# Designing a minibinder against a YdhR family protein

The target is a YdhR family protein from Gammaproteobacteria.

Target sequence: MMELHSEWVEIMHIQVVTFSSDISRDDYEAMVLEGAPVWAAVPSLIIKHFVYNFEEHKFGGIYLWEDEESMQEYCKSDLFKSVIEHPAFSDHKSQIFEVHELGRIMQENK

Starting minibinder: SDQEMALSLARIAITIVVEYAGKKKLTDAELQARLQQVYDNFTKYMRIKGMTQEEIDEVLRKMREIAEEVIAEERRKNQ

Folding the sequences together gives this model.
Amino acid sequence: MMELHSEWVEIMHIQVVTFSSDISRDDYEAMVLEGAPVWAAVPSLIIKHFVYNFEEHKFGGIYLWEDEESMQEYCKSDLFKSVIEHPAFSDHKSQIFEVHELGRIMQENK
Amino acid sequence: SDQEMALSLARIAITIVVEYAGKKKLTDAELQARLQQVYDNFTKYMRIKGMTQEEIDEVLRKMREIAEEVIAEERRKNQ
Repeated sequence: MMELHSEWVEIMHIQVVTFSSDISRDDYEAMVLEGAPVWAAVPSLIIKHFVYNFEEHKFGGIYLWEDEESMQEYCKSDLFKSVIEHPAFSDHKSQIFEVHELGRIMQENK
Repeated sequence: SDQEMALSLARIAITIVVEYAGKKKLTDAELQARLQQVYDNFTKYMRIKGMTQEEIDEVLRKMREIAEEVIAEERRKNQ
């Protein structure tokens, strides 16, 4: 009885993609500016955080998805392929996490 | 050019939205709302790039033409 609604509730997913690069700060910032409006159009992508650590030469995206299906469609897309195959980047790693709903909701109250 | 880059990126974004709308069978109103978000976000991008209002208006006009083209193509595929 109590689990009937879990099949009807979409589970938010976090996708973490990281890679290495010697890209300059100016080139990276230009790439972010070009990318941000494109990723804003991706369906059910709540936000992509473009993340960086220039000292460690590590970069990436942290994605918050409304549902798994939309994330999986993105992973098959030419858009994601362009990230994975970008010549400035190497050593790609990807991790996917499900977001615990109660952990999130308990922080959203005023 | 900044205009050519903006149009290239916009075509990608518009294609993403229109293909999703076809797959999920969004209403025309829902599709246009999502396209309007694309236009608003690209206006922001073009302003940050320092484009003039005349250049921005021209790109937006071309983006709307691209959207009509992509919509027509999607409808032909689905008959």

All structures and effects described here are computed predictions, with no binding measurements behind them.

## The surface around target Pro37 and Val38

The first candidate combines L9F and Y45L and is predicted to bind more weakly than the starting design. Binder Leu9 lies against target Glu34 and Val38, whereas phenylalanine keeps only Val38. Leucine at 45 retains the tyrosine's partners, target Leu33, Glu34 and Pro37, and binder Lys49 gains a salt bridge to Glu34. The poorer fit at 9 may be responsible, but the two effects cannot be separated.

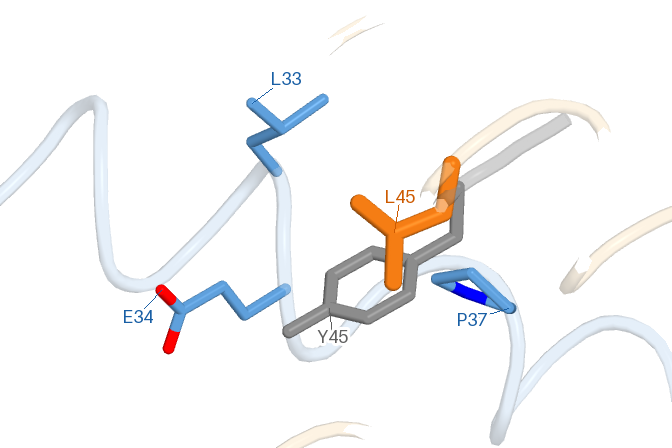
Y45L beside target Leu33, Glu34 and Pro37, with the old side chain gray, the new one orange and target residues blue. The close-ups each come from a single predicted structure, whose polar contacts are dashed; the text follows the consensus of the predictions, so the two can differ.

With A13I, predicted binding is much weaker. Ala13, on the binder's first helix, only grazes target Val38 and Ala41, and the isoleucine variant has no reliable placement on the target. A branched side chain probably needs more room than this spot offers.

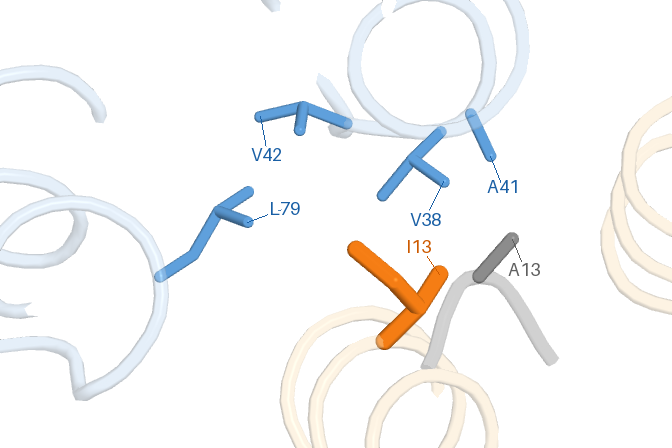
A13I with target Val38, Ala41, Val42 and Leu79.

Pairing F42N with Y45F on the second helix also gives much weaker predicted binding. Binder Phe42 rests against target Pro37, which asparagine hardly reaches. Phenylalanine at 45 keeps target Leu33 and Pro37 but trades Glu34 for Ala36. Proline's ring is a good partner for an aromatic face, so losing Phe42 is a plausible cost.

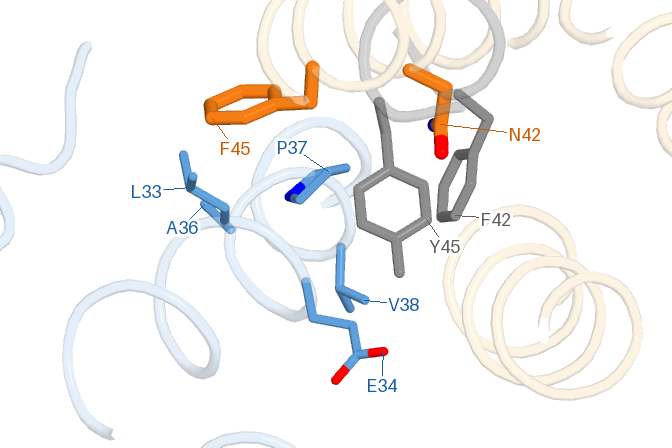
Y45F and F42N with target Leu33, Glu34, Ala36, Pro37 and Val38.

The candidate carrying I12Q and V38F is predicted to bind far more weakly. Binder Ile12 lightly contacts target Val38, and the binder's own Val38 brushes target Ala41. The variant's position is uncertain, though a polar amide beside a nonpolar patch and a bulky ring in place of valine could each be disruptive.

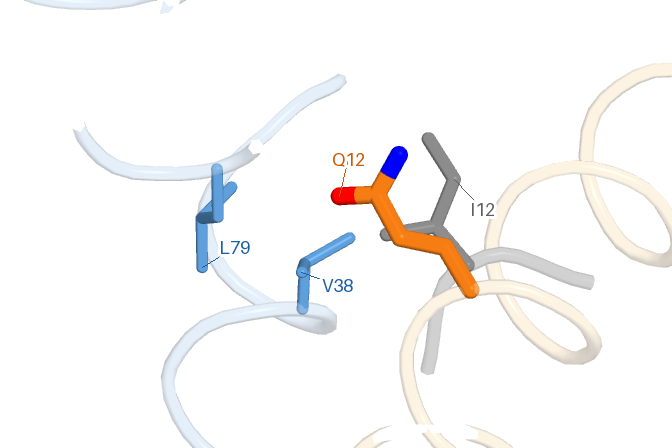
I12Q near target Val38 and Leu79.

## Target Ala41 to Pro43 and the first helix

I16L together with Y20H weakens predicted binding. Binder Ile16 fits against target Val42 and Pro43, while leucine makes only glancing contacts with these and with Ala41 and Leu79. Histidine preserves Tyr20's contact with target Pro43, using a smaller, more polar ring. Side-chain shape may matter here as well as hydrophobicity.

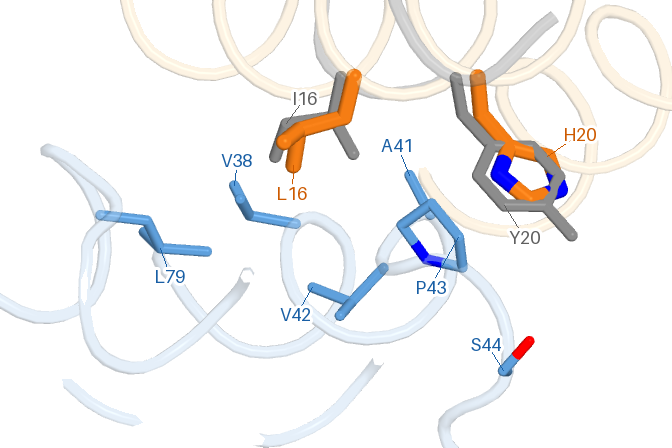
I16L and Y20H with target Ala41, Val42, Pro43 and Leu79.

A candidate with Y20R and Y45F is expected to bind much more weakly. The binder's two tyrosines cover target Pro43 and the patch around Pro37, respectively, and the variant cannot be placed with confidence. Flexible, charged arginine may be a poor substitute for a ring, although Y45F could also contribute.

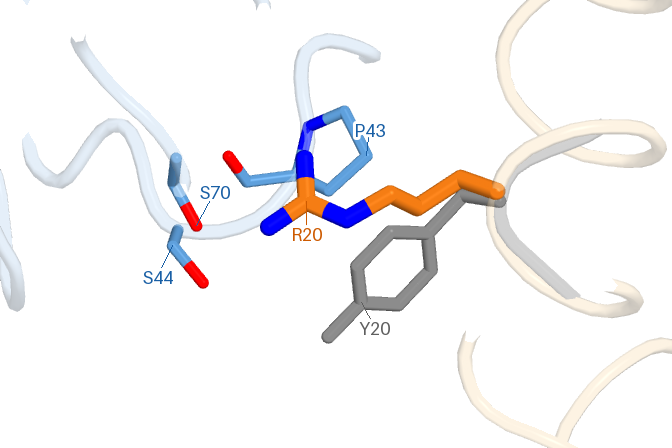
Y20R, laid onto the earlier design's pose, near target Pro43, Ser44 and Ser70.

For I16M plus I48E, the prediction is again much weaker binding. Binder Ile16 contacts target Val42 and Pro43, and binder Ile48 contacts target Leu33. No dependable arrangement emerges for the variant. Methionine is more flexible than isoleucine, and glutamate brings charge to a nonpolar contact, so either could hurt.

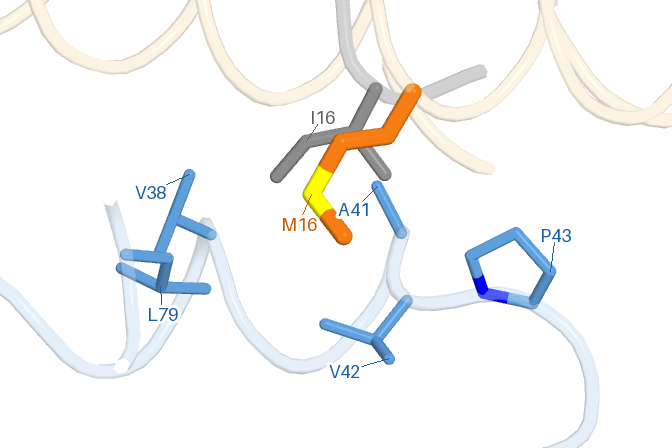
I16M with target Val38, Ala41, Val42, Pro43 and Leu79.

Combining I16K and K23N sharply weakens predicted binding. The first mutation puts a charge where the binder meets nonpolar Val42 and Pro43 of the target. The second removes the charge that forms a salt bridge with target Glu73. With no trustworthy model of this complex, both explanations remain tentative.

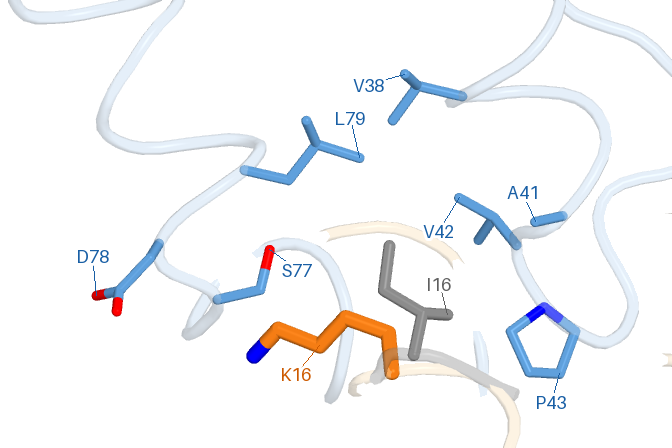
I16K, laid onto the earlier design's pose, near target Val42, Pro43 and Leu79.

V17F alone is predicted to bind much more weakly. Binder Val17 sits against target Ala41, and the phenylalanine variant finds no convincing position. As at 13, the likely problem is excess bulk where the chains already lie close together.

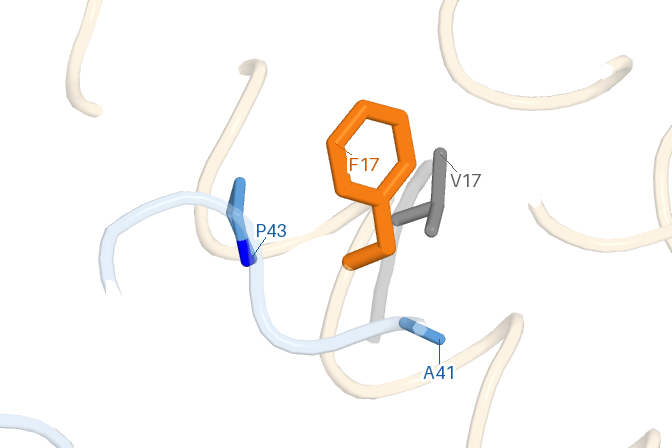
V17F beside target Ala41 and Pro43.

## The binder's third helix

The V59T candidate is predicted to bind more tightly and becomes the incumbent, the design that later candidates build on and are compared with. Neither valine nor the similarly shaped but more polar threonine makes steady contact with the target. The contacts do not explain this gain.

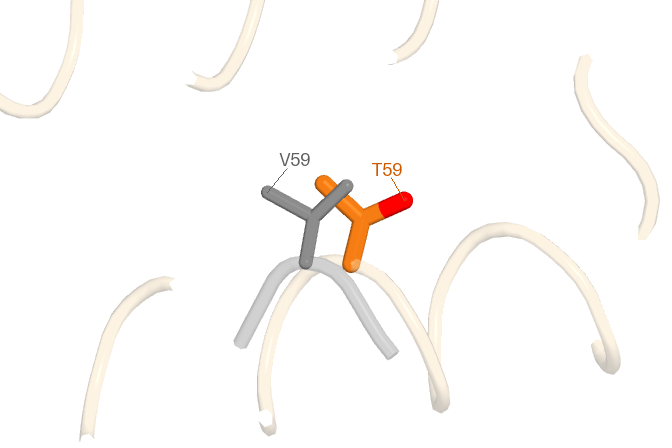
V59T, with no target residue close enough to be drawn.

## Target Leu33, Glu34 and the surrounding surface

F42Y and I48L together make predicted binding much weaker. Binder position 42 still meets target Pro37, and 48 still meets target Leu33, so the contacts offer no explanation. The added hydroxyl or the shifted branch point may fit poorly, a reminder that conservative mutations need not be harmless.

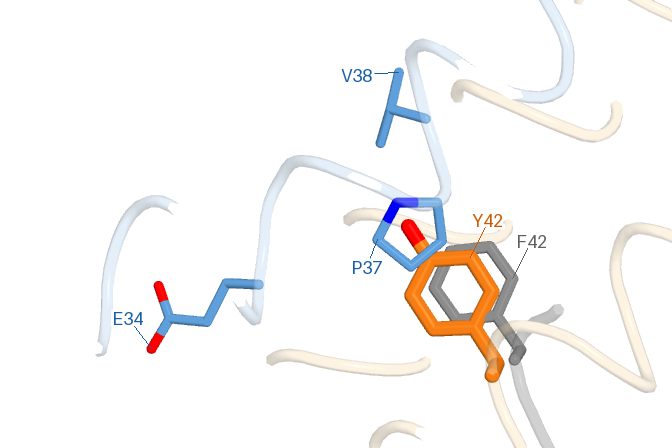
F42Y with target Glu34, Pro37 and Val38.

With N41D and Y45V, the binder is predicted to bind more tightly, and both mutations are carried forward. Aspartate keeps the asparagine's contact with target Pro37. Valine holds target Leu33 and Pro37 but gives up Glu34, which now forms a salt bridge with binder Lys49. Binder Asp2 also comes near Glu34, a potentially repulsive pairing. The smaller residue at 45 may make room for the lysine, but the same bridge appears in the L9F and Y45L candidate, so it does not guarantee a gain.

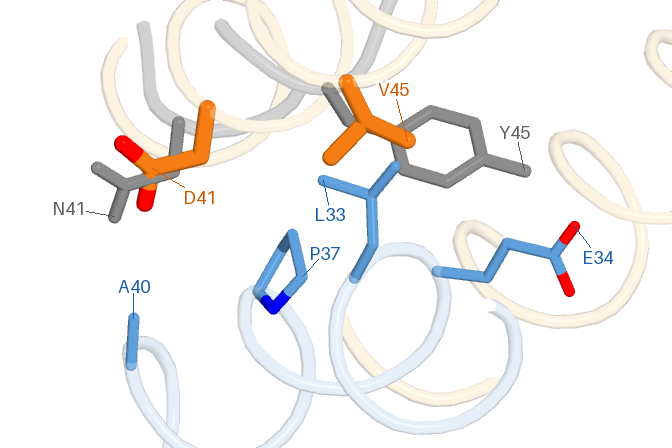
Y45V and N41D with target Leu33, Glu34, Pro37 and Ala40.

Adding M5K and Q37K yields tighter predicted binding and a new incumbent. Binder Met5 simply lies against target Glu34, whereas lysine forms a salt bridge with it. Binder position 37 goes from no steady contact to a light touch on target Ala40. Charge pairing is an appealing explanation, but this candidate does not isolate it.

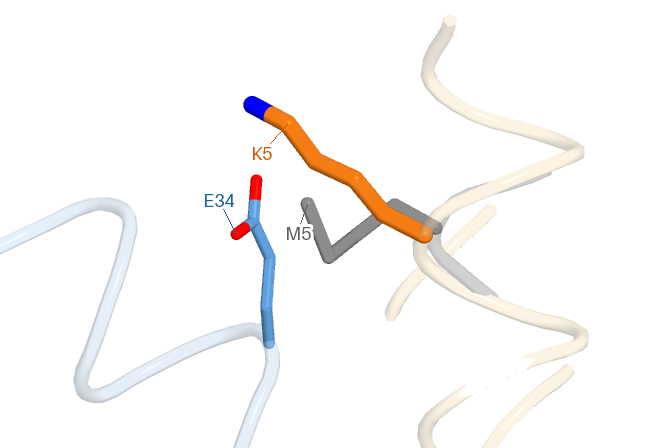
M5K beside target Glu34.

The Y20L and K49R candidate is predicted to bind far more weakly than the incumbent. Leucine still contacts target Pro43, and arginine keeps the lysine's contact with target Leu33 and its bridge to Glu34. Binder Lys23, however, loses its bridge to target Glu73. Removing the ring at 20 may unsettle that end of the first helix.

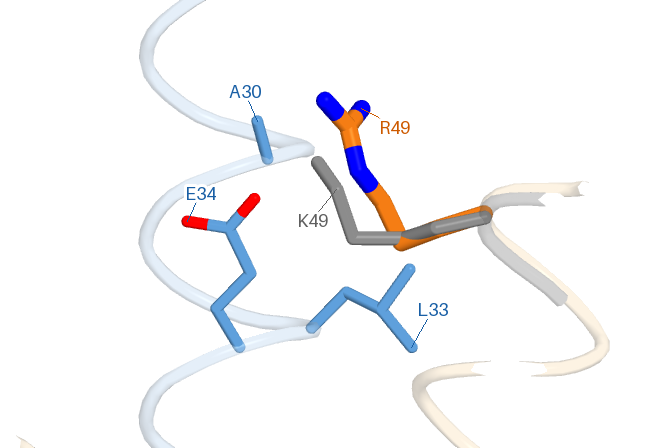
K49R with target Ala30, Leu33 and Glu34.

Much weaker binding is also predicted for D41W with F42L. Both original binder residues touch target Pro37, and the variant's placement is unresolved. Tryptophan may crowd the site, while leucine removes the aromatic face beside the proline.

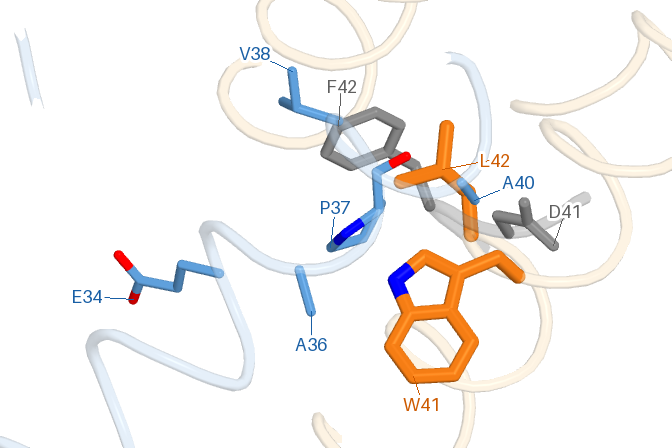
D41W and F42L with target Glu34, Ala36, Pro37, Val38 and Ala40.

D41P leaves predicted binding about the same, so the incumbent keeps Asp41. Proline maintains the contact with target Pro37, suggesting that a negative charge is not essential here. Along the first helix, gains and losses may cancel: binder Ala13 gains target Val38 as Ile12 loses it, and binder Ile16 leaves target Val42 and Pro43 to join Val17 against target Ala41.

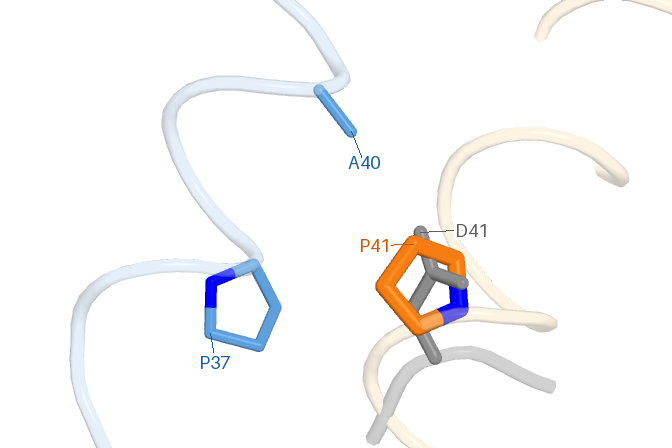
D41P near target Pro37 and Ala40.

With K5N, predicted binding is essentially unchanged, and Lys5 is retained. Asparagine only skims target Glu34, so the salt bridge from binder position 5 disappears, while binder Val45 picks up a contact with Glu34. That bridge therefore seems dispensable, which cautions against crediting it for the earlier gain.

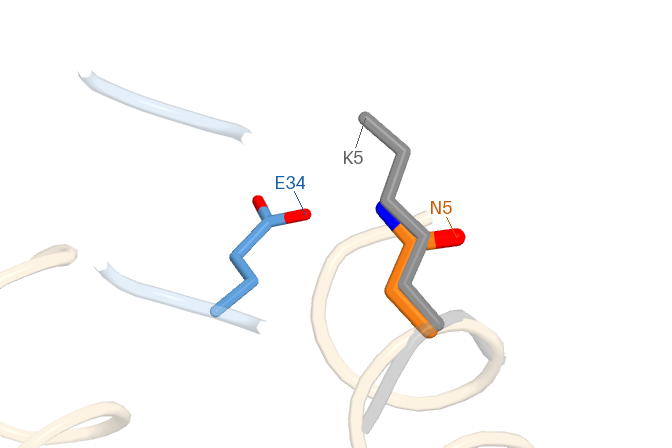
K5N beside target Glu34.

## The interface as a whole

The best design carries M5K, Q37K, N41D, Y45V and V59T. It is predicted to bind much more tightly than the starting design, with a confidently modelled interface.

Final sequence: SDQEKALSLARIAITIVVEYAGKKKLTDAELQARLQKVYDDFTKVMRIKGMTQEEIDETLRKMREIAEEVIAEERRKNQ

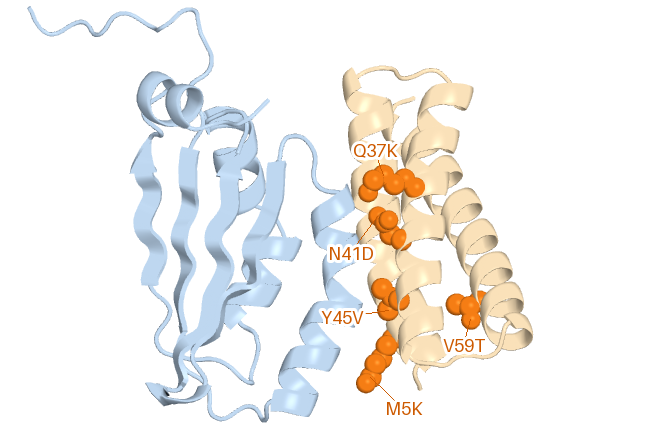
The final complex, with the target pale blue, the binder pale orange and the side chains that differ from the start as orange spheres.

The predictions favor closely fitted nonpolar side chains along the target surface from Leu33 to Pro43. On the first helix, binder Leu9 and Ile12 cover target Val38, Ile16 meets Val42 and Pro43, and Tyr20 adds a ring against Pro43. On the second, binder Phe42 and a compact Val45 cover target Pro37, while Val45 and Ile48 meet Leu33.

Polar residues suit the margins. Binder Lys23 pairs with target Glu73 and Lys49 with target Glu34, while position 5 accepts lysine or asparagine and 41 accepts aspartate or proline. Threonine is favored at 59, away from the target.

The clearest thing to avoid is extra bulk at binder positions 13 and 17. Replacing Ile16, Tyr20, Phe42 or Ile48, even with a similar residue, also accompanies weaker predicted binding every time, though that evidence comes entirely from paired mutations.